Student: The target is a PilZ domain-containing protein from Methylophaga, with this sequence: MSQDYEEKRSFTRMRVETTVRFSVNRNSDITYEGLSRDLSATGLLMQADYAPPLGAELHLEMHTDNERLPPFVADGEVLRVEADPAESGKYLISVALNSTQ

The starting design is an 85-residue minibinder: QSFIDQLLQIIRQAAGLPPSAPFDRIKEILREAEEKEIENLEELEEIKEKLEKEAKKLGFSKNTIYILMWIFAYQYLKIIEKKNQ

Folding the sequences together gives this model.
């Protein structure tokens, strides 16, 4: 209920809070972990303790606790990386989603 | 209902389409899915296929359709989980 009026003042994005696993520039030997914040038709906002370079290609998979929902799988490009003012050592990462599986 | 309205708004913005009749069919499909109280993946996939067909008629990209269908399933399953508590 209280979040409804906060969402009315933000962009038209759906709050999605899941674990995100991602790799950078097709280096599948290294997998990073983050937490999604919201998802729109074109983009993902997530938080992580690793800051990928601007313009990096990401392969990402979002997993939920519900086994009935297949993971969200997509490739994207890092558009923006900002330090999270609420949590030291964390970054907010904006990803433009380019392709999905 | 909040999640359906949010999803329709996201669809409208992604499509860049005028607020015209092309969304009526998608709205009907989403309302039917809500009324059926779908409980399994087969039924969810059936609804997703109906939505995919209508979104293709509106000219949505494959990526946009995938994102929207996943968001729909995510929210719908959360609603089901709350009802079963």
């Amino acid at each position: 209920m209280s979040q409804d009026y906060e969402e009315k003042r933000s962009f038209t994005r759906m709050r999605v809070e899941t674990t995100v696993r991602f790799s950078v520039n097709r280096n599948s030997d290294i997998t990073y972990e983050g937490l999604s914040r919201d998802l729109s038709a074109t983009g993902l906002l997530m938080q992580a303790d690793y800051a990928p370079p601007l313009g990096a290609e990401l392969h990402l998979e979002m997993h939920t606790d519900n086994e009935r929902l297949p993971p969200f799988v997509a490739d994207g490009e890092v558009l923006r990386v900002e330090a999270d003012p609420a949590e030291s050592g964390k970054y907010l990462i904006s990803v433009a989603l380019n392709s999905t599986q | 209902q909040s999640f359906i309205d949010q999803l329709l708004q996201i669809i409208r913005q992604a499509a860049g389409l005028p607020p015209s009749a092309p969304f009526d069919r998608i709205k009907e499909i989403l309302r039917e899915a809500e009324e059926k109280e779908i409980e399994n993946l087969e039924e969810l996939e059936e609804i997703k296929e109906k939505l995919e067909k209508e979104a293709k008629k509106l000219g949505f990209s494959k990526n946009t359709i995938y994102i929207l269908m996943w968001i729909f399933a995510y929210q719908y399953l959360k609603i089901i989980e709350k009802k079963n508590q």

Where does it sit?

Tutor: On a site made of loops and strands. Binder helix 1 lies along target residues Thr12 to Met14, while helix 4 covers a largely nonpolar patch including target Val16, Leu39, Leu69 and Phe72. All structures and binding outcomes here are computed, with no experiment behind them.

Student: The first round applies L41Q and Y66A to that design. Beneficial, detrimental or neutral?

Tutor: Detrimental, by prediction. Binder Tyr66, on helix 4, rests against target Phe72, Thr100 and Gln101 and hydrogen-bonds to the Val73 backbone; alanine only grazes Phe72. On helix 3, Gln41 gives up most of leucine's contact with target Arg68. Either loss could matter.

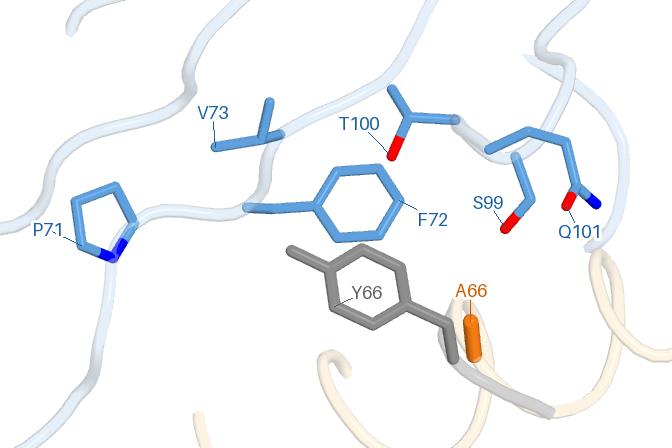
Y66A near target Phe72, Val73 and Thr100, with the old side chain gray, the new one orange and target residues blue. Each close-up shows one of several predicted models, with close polar atoms joined by dashes; the description keeps to bonds found in a majority of the models.

Student: Are L7V, K62I, Y66E and Y74F a gain or a loss?

Tutor: Seemingly a large loss, with no reliable pose predicted. Binder Tyr74, on helix 4, contacts target Val16, Thr64 and Leu69 and hydrogen-bonds to the Glu17 backbone. Phenylalanine lacks the hydroxyl for that bond, but Y66E also removes a ring, so the cause is unresolved.

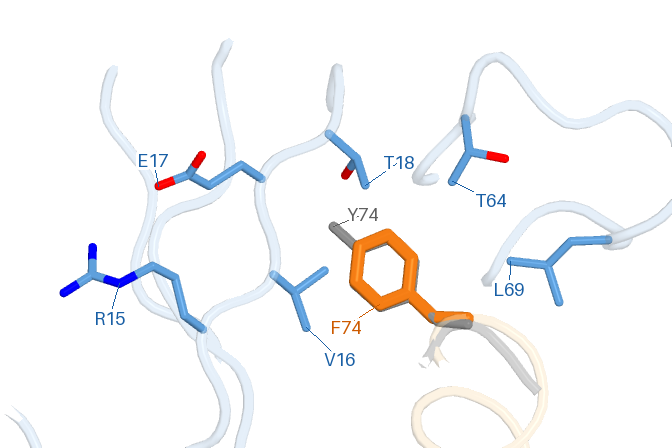
Y74F laid onto the earlier pose, near target Val16, Glu17 and Leu69.

Student: Can N40S with I71R be regarded as beneficial?

Tutor: No, the pair is predicted to be very detrimental, leaving the binder's placement uncertain. Its loop residue Asn40 has no steady contact, whereas Ile71 sits against target Met14 and Leu39. A long, charged arginine probably suits that greasy spot poorly.

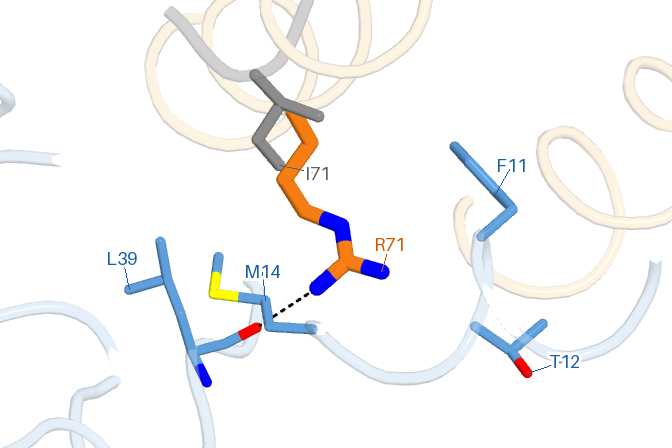
I71R near target Met14 and Leu39.

Student: Would K62L, N63Q, I67Y and Y74E be worth keeping?

Tutor: No, predicted binding declines sharply, and no trustworthy pose emerges. Binder Ile67 fits among target Ala41, Phe72, Leu97 and Thr100, where tyrosine may be too bulky. Binder Asn63's hydrogen bonds to target Asn98 and Thr100 are also at risk, and the ring at 74 is gone.

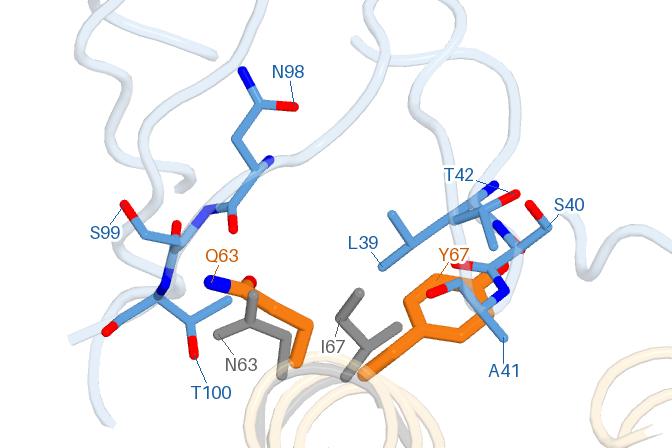
N63Q and I67Y laid onto the earlier pose, near target Ala41, Asn98 and Thr100.

Student: Which label fits Q9S, Y66L, I67V and Q75K?

Tutor: Strongly detrimental in the prediction, with no dependable pose. The first three edits shrink side chains that touch the target. The last replaces binder Gln75, which leans on target Met14 and hydrogen-bonds to the Arg15 backbone. Several small losses may add up.

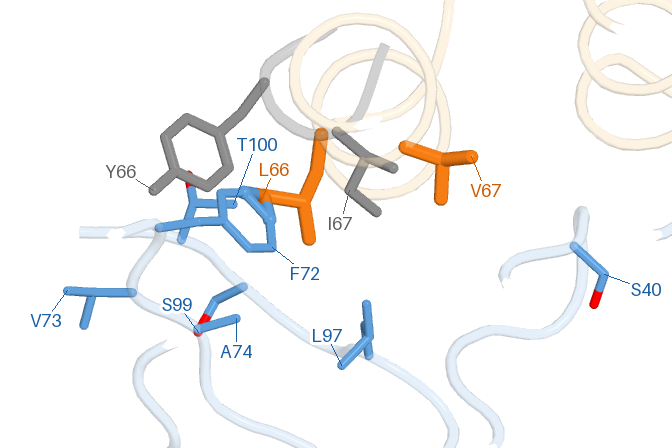
Y66L and I67V near target Phe72, Val73 and Leu97.

Student: Is W70V with Q75W a gain or a loss?

Tutor: A large predicted loss, without a credible pose. Binder Trp70 nestles among target Val16, Leu39, Met62, Thr64, Leu69 and Phe72 and hydrogen-bonds to the Pro70 backbone. Valine can neither fill that space nor make that side-chain bond, though added bulk at 75 may hurt too.

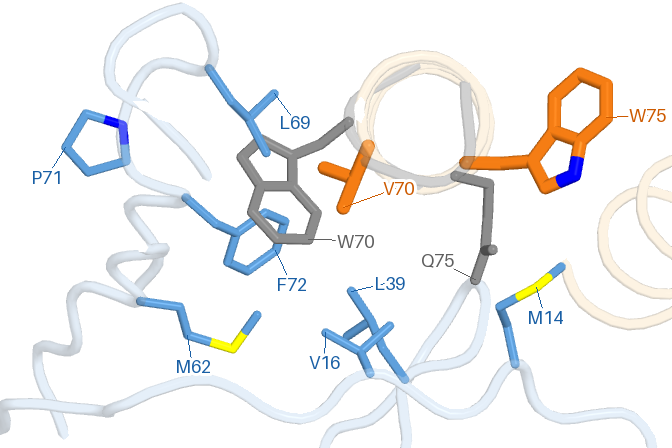
W70V and Q75W laid onto the earlier pose, near target Met14, Leu39 and Phe72.

Student: Can Y66E, I71L, A73P and L77Y be considered beneficial?

Tutor: No, they are computed to be very detrimental, and the pose is unsettled. Proline at 73 may disrupt helix 4. The other edits all alter packing residues, including binder Leu77, which lies against target Arg68 and Leu69.

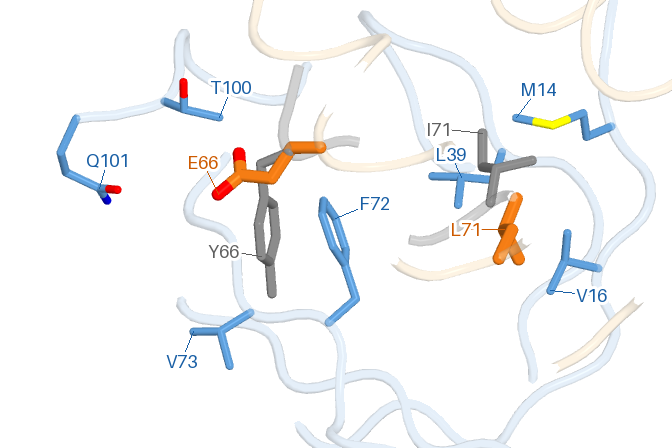
Y66E and I71L near target Met14, Leu39 and Phe72.

Student: If I10S and Y74W were adopted, would they be worth keeping?

Tutor: No, predicted binding declines. Binder Ile10 fits against target Thr12, Arg13, Met14 and Ala41, while serine merely brushes Thr12 and Ala41. Binder Trp74 keeps tyrosine's packing partners but loses the bond to target Glu17.

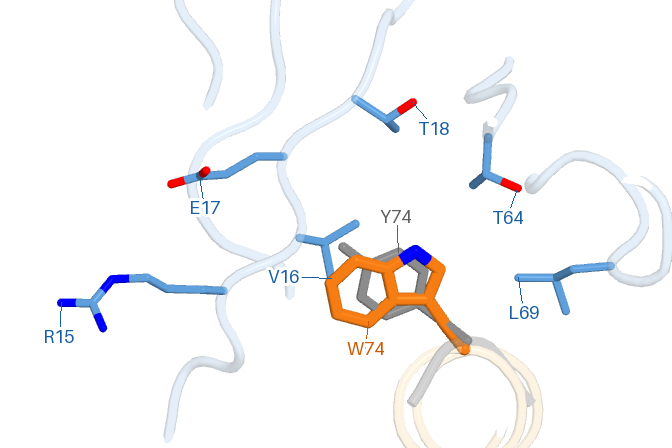
Y74W near target Val16, Glu17 and Thr64.

Student: How would you label Q6F, K62F, N63T and Y74P?

Tutor: Highly detrimental, as modelled, with no reliable placement. Proline removes binder Tyr74's ring and may distort the helix. That obscures any effect of replacing binder Gln6, which rests on target Met14.

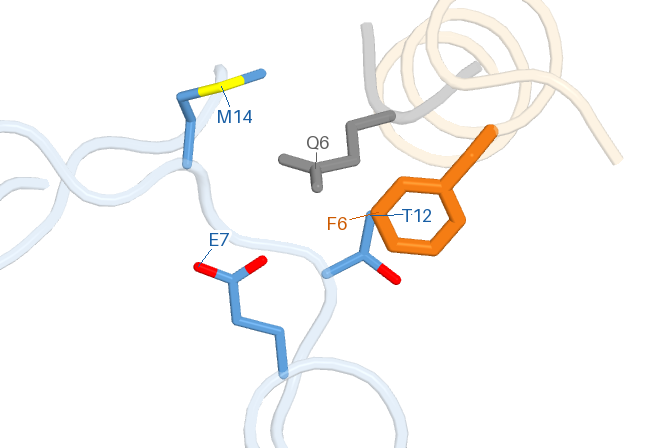
Q6F laid onto the earlier pose, near target Glu7, Thr12 and Met14.

Student: Gain or loss for E39D with A73E?

Tutor: Seemingly neither; the prediction is a wash. Binder Glu73 makes fuller contact with target Leu69 than alanine does, while loop position 39 loses a faint touch on target Arg68 and binder Tyr66 leaves target Gln101. The starting design remains the running best.

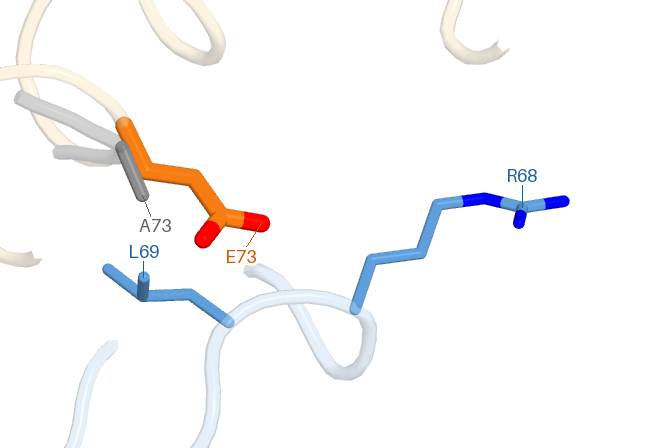
A73E near target Arg68 and Leu69.

Student: Do Q13Y, Y66L, Y74V and I80Y benefit engagement of the target?

Tutor: No, they are predicted to harm it greatly, and no convincing pose appears. Leucine and valine are nonpolar, but cannot reproduce the hydrogen bonds that binder Tyr66 and Tyr74 make to the target's backbone, which may be part of the reason.

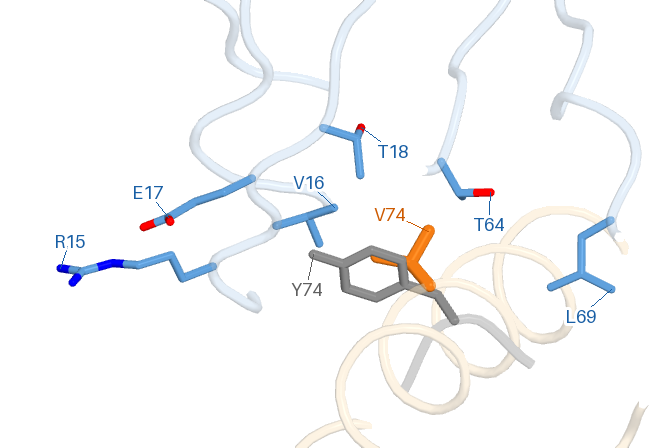
Y74V near target Val16, Glu17 and Leu69.

Student: Would I10M, L41E, Y66S and Y74H be worth adopting?

Tutor: No, expected binding falls steeply, with the pose in doubt. Both of those tyrosines are replaced again, now by smaller polar residues, so this round says little about methionine at 10 or glutamate at 41.

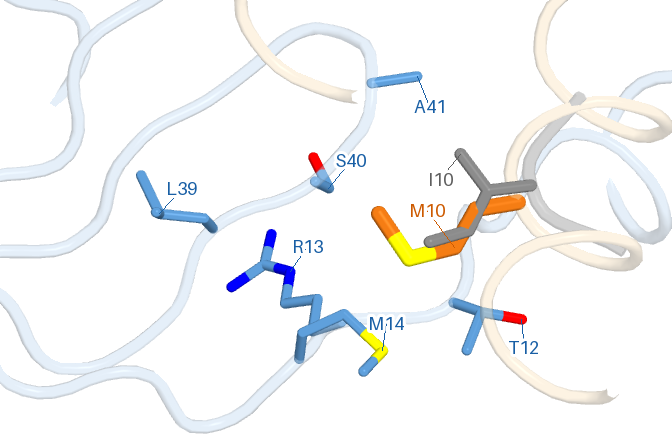
I10M near target Thr12, Met14 and Ala41.

Student: Choose a label for Q13E, N63M, I67T and E81D.

Tutor: Beneficial, by prediction, and this becomes the running best. Binder Glu13 keeps glutamine's hydrogen bond to target Thr12, and adds a bond to that residue's backbone and contact with Phe11. Binder Asp81 still bonds to target Asn66 and gains a salt bridge with Arg68.

Binder Met63 trades asparagine's hydrogen bonds for packing against target Phe72, while the smaller Thr67 retains target Ala41 and Phe72 but loses Leu97 and Thr100. The new polar contacts plausibly help, though no edit is isolated.

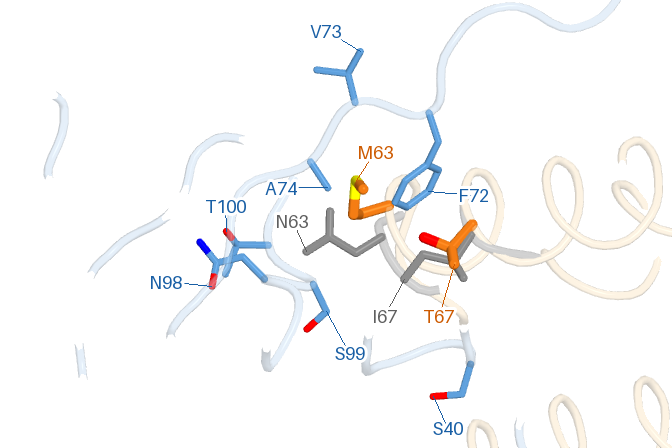
I67T and N63M near target Phe72, Asn98 and Ser99.

Student: On that new running best, are Q9E and P18A a gain or a loss?

Tutor: A predicted gain, so both are carried forward. Binder Glu9 lies against target Thr12 as glutamine does, and loop position 18 has no steady contact before or after. The contacts do not explain this improvement.

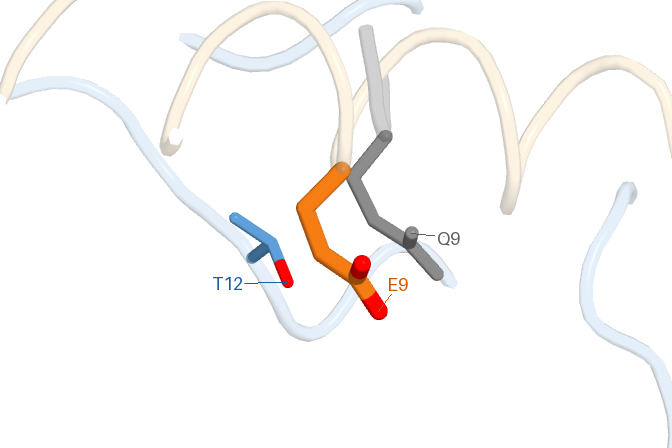
Q9E beside target Thr12.

Student: Can F3V, T64V, Y74D and L77D be regarded as beneficial?

Tutor: No, they are modelled as far worse than the running best, without a secure pose. Binder Tyr74 and Leu77 both cover target Leu69, and short, charged aspartates probably make poor substitutes. F3V also removes a ring that rests on target Met14.

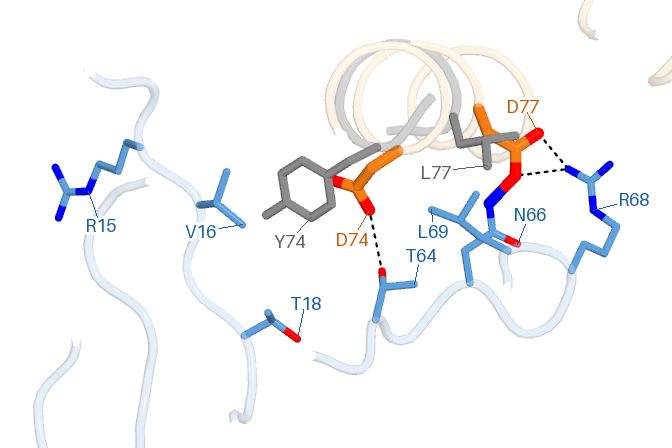
Y74D and L77D near target Val16, Arg68 and Leu69.

Student: Would Y74L with K82E be worth keeping?

Tutor: No, predicted binding drops sharply. Binder Leu74 still reaches target Val16 and Leu69 but loses Thr64 and the Glu17 bond, and helix 1 sheds some contacts. Position 82 has no steady contact either way, so the tyrosine's removal is the likelier cause.

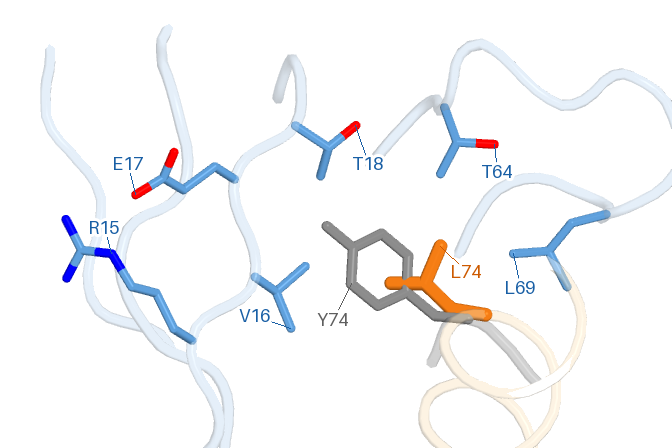
Y74L near target Val16, Glu17 and Leu69.

Student: Which label goes to E13R with Y74N?

Tutor: Very detrimental, as computed. Of the tyrosine's partners, binder Asn74 keeps only target Leu69. Binder Arg13 still touches target Thr12 but loses the hydrogen bonds to it and the Phe11 contact. Both helices appear to lose their grip.

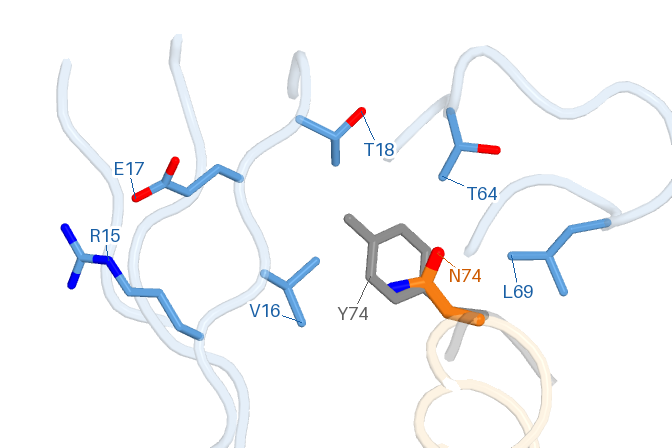
Y74N near target Glu17, Thr64 and Leu69.

Student: Are E13D, M63W, Q75Y and L77V a gain or a loss?

Tutor: A loss, the prediction suggests. Binder Asp13 keeps the hydrogen bonds but not the packing, and Tyr75 preserves glutamine's contacts. Binder Trp63 leaves target Phe72, Ala74 and Asn98 to lie on Ser99 and Thr100, while Val77 swaps target Arg68 and Leu69 for Asn66. Reduced nonpolar contact may be responsible.

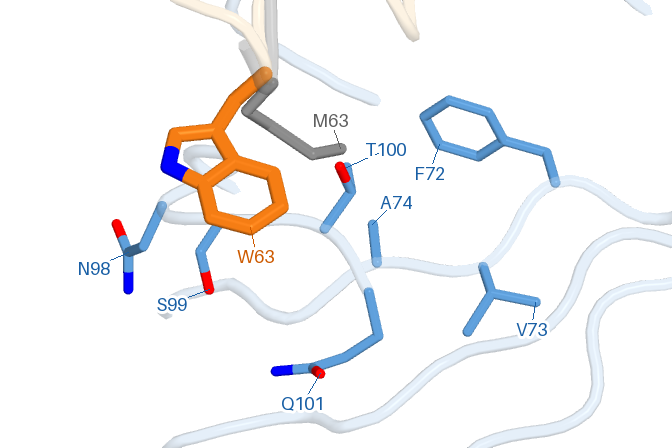
M63W near target Phe72, Ser99 and Thr100.

Student: Is A73P with D81N beneficial?

Tutor: No, it is predicted to be strongly detrimental. The binder's neutral Asn81 loses both the salt bridge to target Arg68 and the bond to Asn66. Binder Pro73 grazes target Leu69 as alanine does, but may strain helix 4. Some helix 1 contacts also disappear.

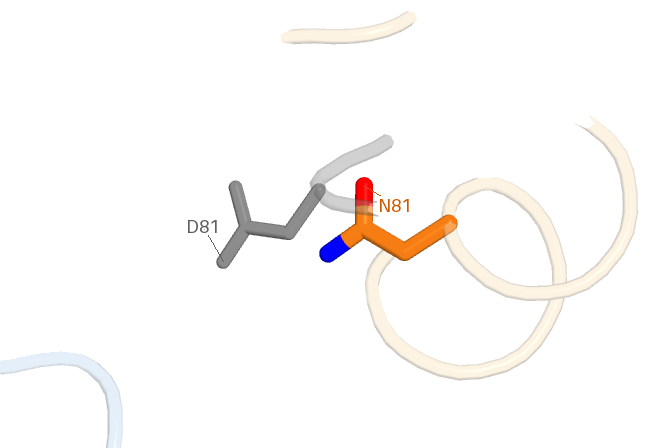
D81N with the old binder laid onto the new pose, and no target residue close enough to be drawn.

Student: Which design is best overall?

Tutor: The one carrying Q9E, Q13E, P18A, N63M, I67T and E81D. Its predicted binding is far better than the start's, and its interface is modelled with confidence. Its sequence is: QSFIDQLLEIIREAAGLAPSAPFDRIKEILREAEEKEIENLEELEEIKEKLEKEAKKLGFSKMTIYTLMWIFAYQYLKIIDKKNQ

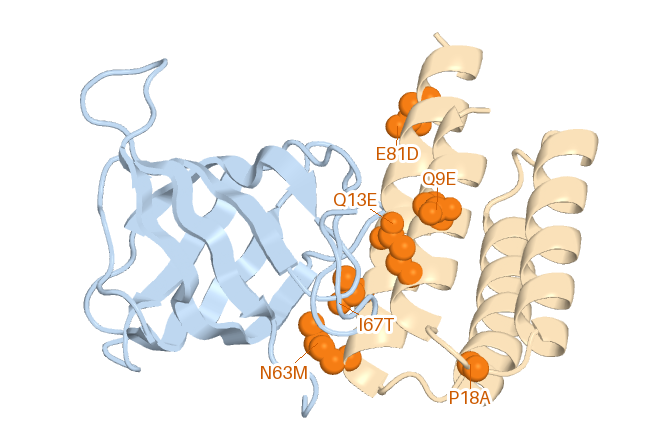
The final complex, with the target pale blue, the binder pale orange and side chains that differ from the start as orange spheres.

Student: What does this target want from a binder?

Tutor: The predictions favor a helix whose aromatic side chains both cover nonpolar surface and hydrogen-bond to the target's backbone: binder Tyr66 to target Pro71 and Val73, Trp70 to target Pro70, and Tyr74 to target Glu17. Around them, they favor nonpolar Met63, Ile71 and Leu77 on the binder, a compact Thr67, and Gln75 bonding to target Arg15. On helix 1, Phe3 and Ile10 cover target Met14.

At the edges, the favored design uses acidic side chains, with binder Glu13 bonding to target Thr12 and binder Asp81 pairing with target Asn66 and Arg68.

The predictions argue against replacing the helix 4 aromatics at 66, 70 and 74, putting charge at 71 or 74, or introducing proline into that helix. Every round combines edits, so these preferences for single positions remain inferences.